Tuning a minibinder against an NTP pyrophosphohydrolase

The starting design is a 79-residue minibinder that rests an N-terminal loop and two helices against an NTP pyrophosphohydrolase from Lactobacillaceae. However plausible they look, all structures and binding effects here are computed, not measured.

Target: MTQDYIKTLRKKVGHEPIILNFSGGILTNNQNEILLQKRSDFNAWGLPGGALEFGESAQEACVREFLEETGLKVRTKSLLGLSTNFIQYYPNQDVAQAVTIEFIVELVEKTSKEVSSETFDLKYFSKDKLPKIFNKQHQLFIDHYFNGDYPFID

Starting binder: MRNFSLDEEGFQKDEGPELAASISEELERNEDEMDEEELERMLEFLEGMEKVFADDEEASAAYSDLRERVRALLEEVRR

Folding the sequences together gives this model.
Amino acid sequence: MTQDYIKTLRKKVGHEPIILNFSGGILTNNQNEILLQKRSDFNAWGLPGGALEFGESAQEACVREFLEETGLKVRTKSLLGLSTNFIQYYPNQDVAQAVTIEFIVELVEKTSKEVSSETFDLKYFSKDKLPKIFNKQHQLFIDHYFNGDYPFID
Amino acid sequence: MRNFSLDEEGFQKDEGPELAASISEELERNEDEMDEEELERMLEFLEGMEKVFADDEEASAAYSDLRERVRALLEEVRR
Repeated sequence: MTQDYIKTLRKKVGHEPIILNFSGGILTNNQNEILLQKRSDFNAWGLPGGALEFGESAQEACVREFLEETGLKVRTKSLLGLSTNFIQYYPNQDVAQAVTIEFIVELVEKTSKEVSSETFDLKYFSKDKLPKIFNKQHQLFIDHYFNGDYPFID
Repeated sequence: MRNFSLDEEGFQKDEGPELAASISEELERNEDEMDEEELERMLEFLEGMEKVFADDEEASAAYSDLRERVRALLEEVRR
């Protein structure tokens, strides 16, 4: 059973600004298209990933979140970069500084949720057909990936 | 099923107007196909975003307009 670190912390601190660590990854197919996940009922997309749990490494969080969100088992191949000074505001009035560690990942094995033809919420996109990305931090990682400019730190 | 979580959904203050425009475009494409539950969730989200961007007059107005539009759609669906 996974501990929900953020929920526990928020019960203690309410909506006060906090610093959180996130991890995720870029998975590509053989056409160098990146896997994105639809974040809501409106057309905003992002990289699979999520917050580190207490005691978890960034690589472990990336792999765990990728499996949870996409059904795909991946491993981290190399570091894409870090973005560390992003202040995020949430509809529930929470405020957090997101320290995000992103990896280039590769499939370990195929599963029944292999995304070669899509769900509504998971699609591969080419560089030239990128959808609107839900925040600038994810856009930064995607830009560095397609420009070949990694590893990077902002 | 949507697969986002509270810990993955944050926005920066300067993203308000652009995100509102994106939501407006999506609503125009899909509003005739949205059910009551989808509209209720979108309404709750827009109410939160209006508060997030309260200090940004352009963004706040955009989210207020979207909220009223979604409220009207929700009333139509509930008839």

In the binder's loop, F11 pairs its backbone with target strand residue Y89. On helix 1, D14 and E15 engage target K136, while I23 and E26 lie against target F42. Helix 2 meets target F42, Y89, P91 and Q93. Each trial mutates the best binder so far, the incumbent, and is compared with it.

Q: Should R2I/F11T/R29S/V52F bind worse than the starting design?

A: Yes, it is predicted to be worse, and is dropped. Beforehand, binder F11 and V52 both meet target Y89, while R2 and R29 only graze a target loop. The variant cannot be placed reliably, so contacts do not show which mutation hurts.

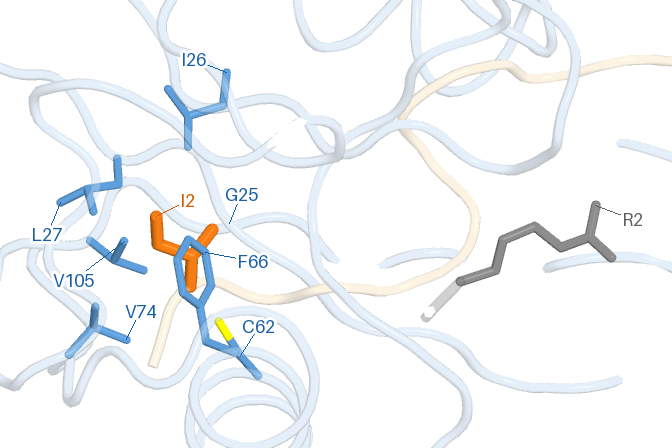
R2I, with the variant overlaid on the earlier pose, shows the old side chain in gray, the new in orange and target residues including I26, L27 and F66 in blue. In every panel, a dashed line is a polar contact in that particular model; the text goes by what most predictions agree on, which may be fewer bonds.

Q: What is the likely effect of D14M/E15Q?

A: Likely a loss in binding, so the incumbent stays. In helix 1, D14 forms a salt bridge with target K136 and E15 hydrogen-bonds to its backbone. Removing both negative charges plausibly weakens that hold, though the variant's pose is uncertain.

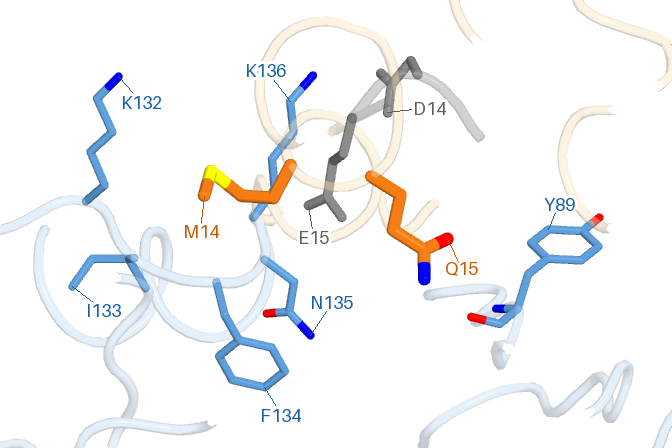
D14M/E15Q is overlaid on the earlier pose, with target F134, N135 and K136.

Q: Is N3S/Q12F predicted to bind more strongly?

A: No, it is predicted to bind more weakly and is set aside. In the binder loop, N3 has no lasting contact and Q12 leans on target F86. Phenylalanine might seem a good partner for that ring, but no dependable pose emerges to explain the result.

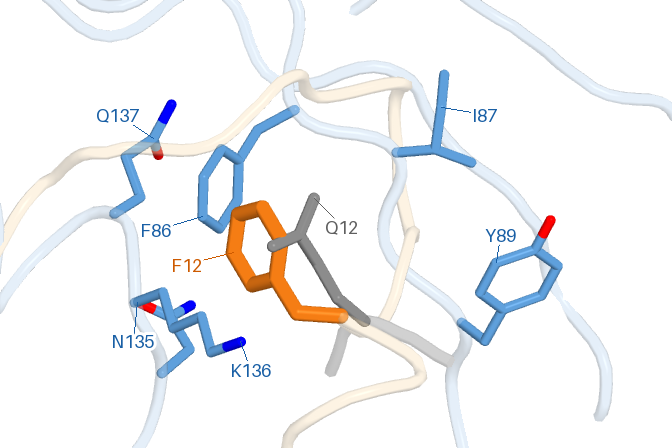
Q12F is overlaid on the earlier pose, with target F86, I87 and Y89.

Q: Is Q12K/V52F expected to keep, gain or lose binding?

A: It is expected to lose binding, and the incumbent stands. Lysine puts a charge where binder Q12 meets target F86, and phenylalanine adds bulk where V52, on helix 2, meets target Y89. Without a trustworthy pose, either could be responsible.

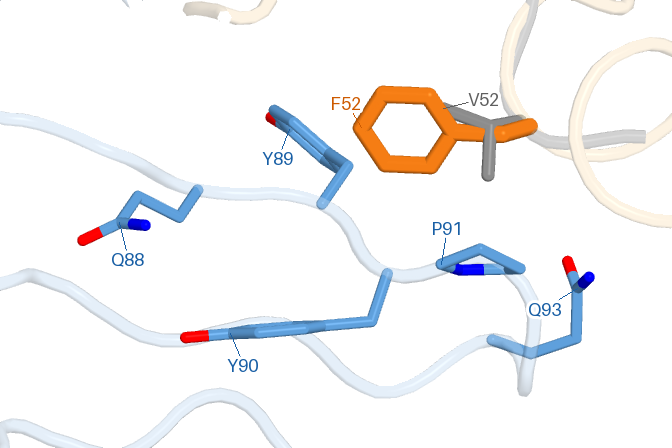
V52F is overlaid on the earlier pose, with target Y89, P91 and Q93.

Q: True or false: F11Y/Q12S/S22M binds less tightly than the incumbent?

A: False; it is predicted to bind more tightly and becomes the incumbent. Binder Y11 keeps the backbone bond to target Y89, and the smaller S12 still touches target F86. On helix 1, M22 settles against target K132, which serine only brushes. Binder E38 also ceases to sit near the like charge of target D41. No one mutation can be credited.

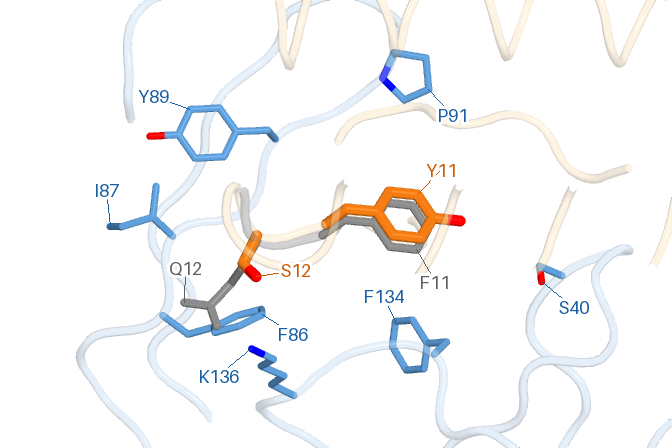
F11Y/Q12S appears with target F86, Y89 and F134.

Q: Would I regret ordering M22S/I23V/R29K, binding-wise?

A: Not really; predicted binding is about the same, and the incumbent stays. Along helix 1, S22 gives up most contact with target K132, V23 meets target F42 as isoleucine does, and position 29 remains unengaged. This suggests M22 is not the main source of the previous gain, unless the other mutations compensate.

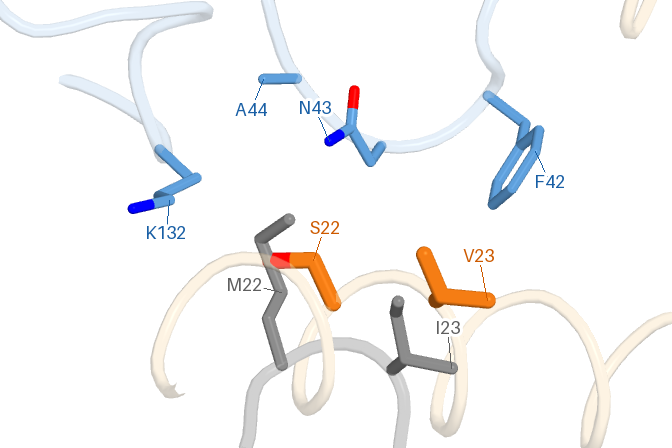
M22S/I23V appears with target F42, N43 and K132.

Q: Should S5P/M49Y bind worse than the incumbent?

A: No, it is predicted to bind better, and both mutations carry forward. On helix 2, M49 touches only target P91, whereas the broad ring of Y49 spans target Y89, Y90 and P91, with a hydrogen bond to the Y89 backbone. Binder position 5 has no steady contact before or after, though proline may stiffen the loop. Either change could help.

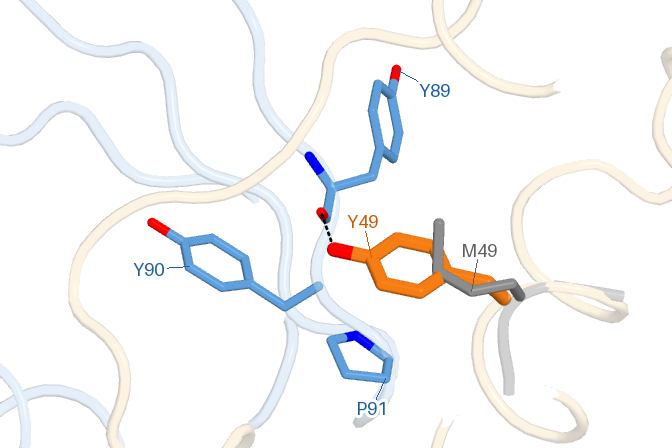
M49Y appears with target Y89, Y90 and P91.

Q: What is the likely effect of N3R/L6G/N30L/E44S?

A: Likely a gain in binding, giving a new incumbent. Unlike N3, binder R3 lies against target S40 and hydrogen-bonds through its backbone to target D41. Binder G6 and L30 pick up only glancing contacts, and S44 none. Binder P5 now reaches target F42, while Y49 loses its hydrogen bond. A better-seated N-terminal loop may explain the net gain.

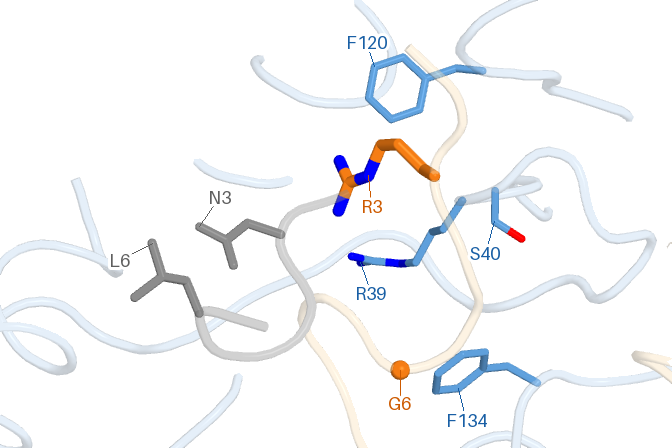
N3R/L6G appears with target R39, S40 and F134, the old binder overlaid on the new pose.

Q: Is E15W predicted to bind more strongly?

A: No, modelled binding is weaker, so E15 stays. This helix 1 glutamate touches target N135 and K136 and hydrogen-bonds to the K136 backbone. Tryptophan still touches K136 but loses the bond, and binder G10 loses its bonds to target Q88 and N135. Bulk seems a poor substitute for a well-placed carboxylate.

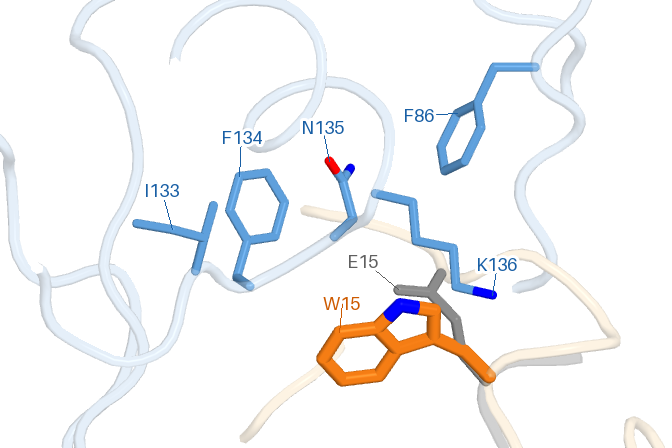
E15W appears with target F134, N135 and K136.

Q: Is R2Q/E9N/E15M expected to keep, gain or lose binding?

A: It is expected to lose binding and is discarded. Binder Q2 lacks arginine's salt bridge to target D41. Binder N9 trades a hydrogen bond with target H138 for one with the backbone of target R39. Binder M15, like tryptophan, touches target K136 without bonding to it. Any of these may contribute.

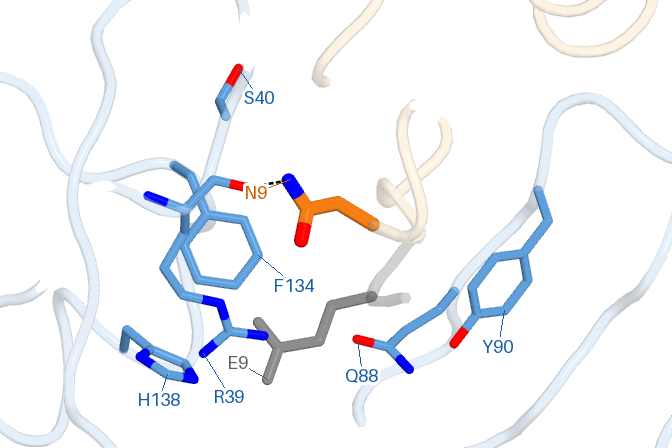
E9N appears with target R39, F134 and H138.

Q: True or false: P5F/S12R binds less tightly than the incumbent?

A: True; predicted binding is far weaker, and the incumbent holds. Binder positions 5 and 12 still meet target F42 and F86, respectively. Elsewhere in the loop, however, R3 leaves target S40, and E9 and G10 lose hydrogen bonds to target H138 and Q88. The larger side chains may unseat the loop.

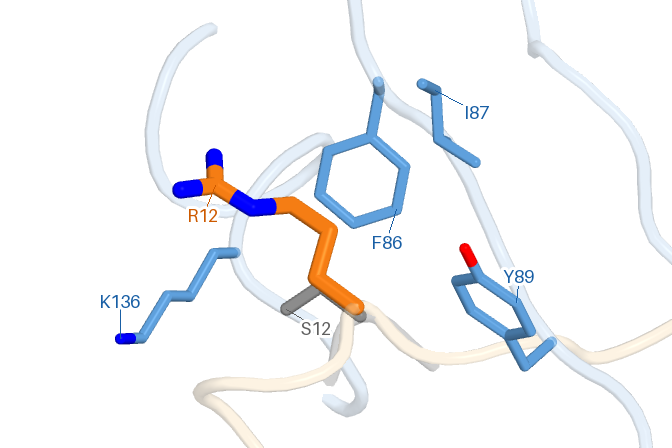
S12R appears with target F86, I87 and Y89.

Q: Would I regret ordering Y11L/V52L?

A: Probably; computed binding is far worse, so neither is kept. Binder L11 retains the backbone pairing with target Y89 but loses tyrosine's contacts with target F134 and N135. Binder L52 meets target Y89 as valine does. The missing ring is a reasonable suspect, but V52L cannot be cleared.

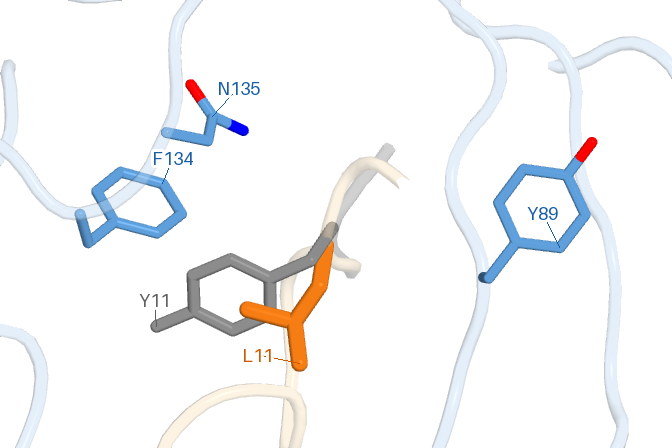
Y11L appears with target Y89, F134 and N135.

Q: Should E9A/Y49N/V52A bind worse than the incumbent?

A: Yes, it is predicted to be far worse and is dropped. The mutations shorten side chains facing target F134 and H138, P91, and Y89, respectively. No reliable pose remains, perhaps because the loop and helix 2 lose contact surface together.

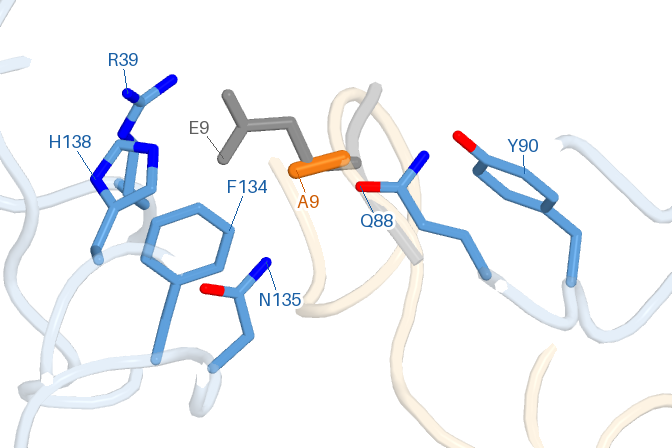
E9A appears with target Q88, F134 and H138.

Q: What is the likely effect of G10L?

A: A large predicted loss in binding, so glycine stays. The backbone of binder G10 hydrogen-bonds to target Q88 and N135, and the leucine variant has no convincing placement. Glycine fits tight spaces and adopts unusual backbone angles, and this loop position may need either property.

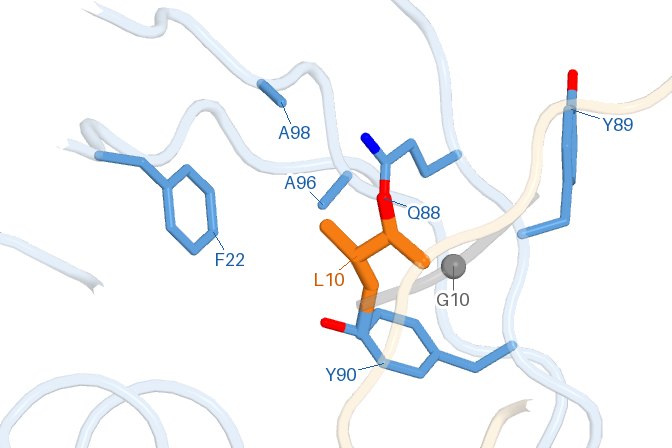
G10L appears with target Q88, Y89 and Y90.

Q: Is E26G predicted to bind more strongly?

A: Yes, modelled binding is stronger, and it becomes the incumbent. On helix 1, E26 touches target F42 and N43 and bonds to the N43 backbone, while glycine merely skims F42, so local contacts do not explain the gain. Binder R3 adds salt bridges to target D41 and D121. These may help, but they also appear with E15W and Y11L/V52L, which fare worse.

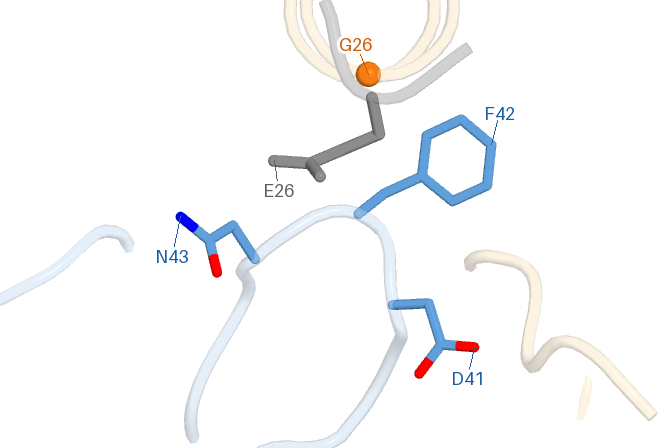
E26G appears with target D41, F42 and N43.

Q: Is G6V/E8D/Y49I/K51N expected to keep, gain or lose binding?

A: It is expected to lose a great deal, and the incumbent remains. Binder positions 6 and 8 have little contact either way. On helix 2, I49 still meets target P91, but N51 loses lysine's contact with target Q93. Binder G10 also loses its bond to target Q88, so the harm may lie in either region.

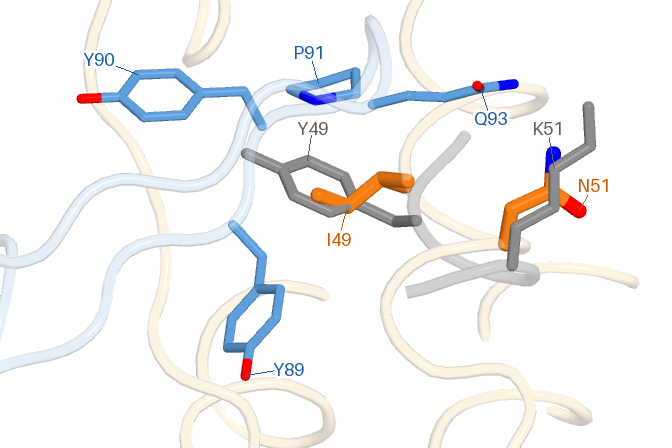
Y49I/K51N appears with target Y89, P91 and Q93.

The best design carries N3R/S5P/L6G/F11Y/Q12S/S22M/E26G/N30L/E44S/M49Y. It is predicted to bind far better than the start, with a confidently modelled interface.

Final binder: MRRFPGDEEGYSKDEGPELAAMISEGLERLEDEMDEEELERMLSFLEGYEKVFADDEEASAAYSDLRERVRALLEEVRR

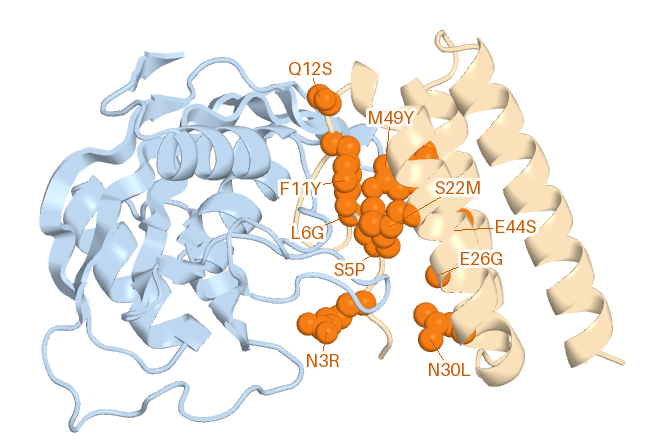
The final complex shows the target in pale blue, the binder in pale orange and side chains that differ from the start as orange spheres.

Against this target, the predictions favor a closely seated binder loop held by backbone hydrogen bonds. It has arginine at 3 for target D41 and D121, glycine at 10 for target Q88 and N135, and an aromatic residue at 11 that pairs its backbone with target Y89 and touches target F134. On helix 1 they favor acids at 14 and 15 facing target K136, and glycine over glutamate at 26. Nonpolar binder F4, P5, L30 and M42 gather around target F42, while Y49, K51 and V52 on helix 2 meet target P91, Q93 and Y89.

The clearest changes to avoid are G10L and E15W, each a predicted loss alone. Large or positive replacements at binder position 12, loss of the ring at 11 and replacement of V52 also accompany predicted losses, but always alongside other mutations, so those warnings are less certain.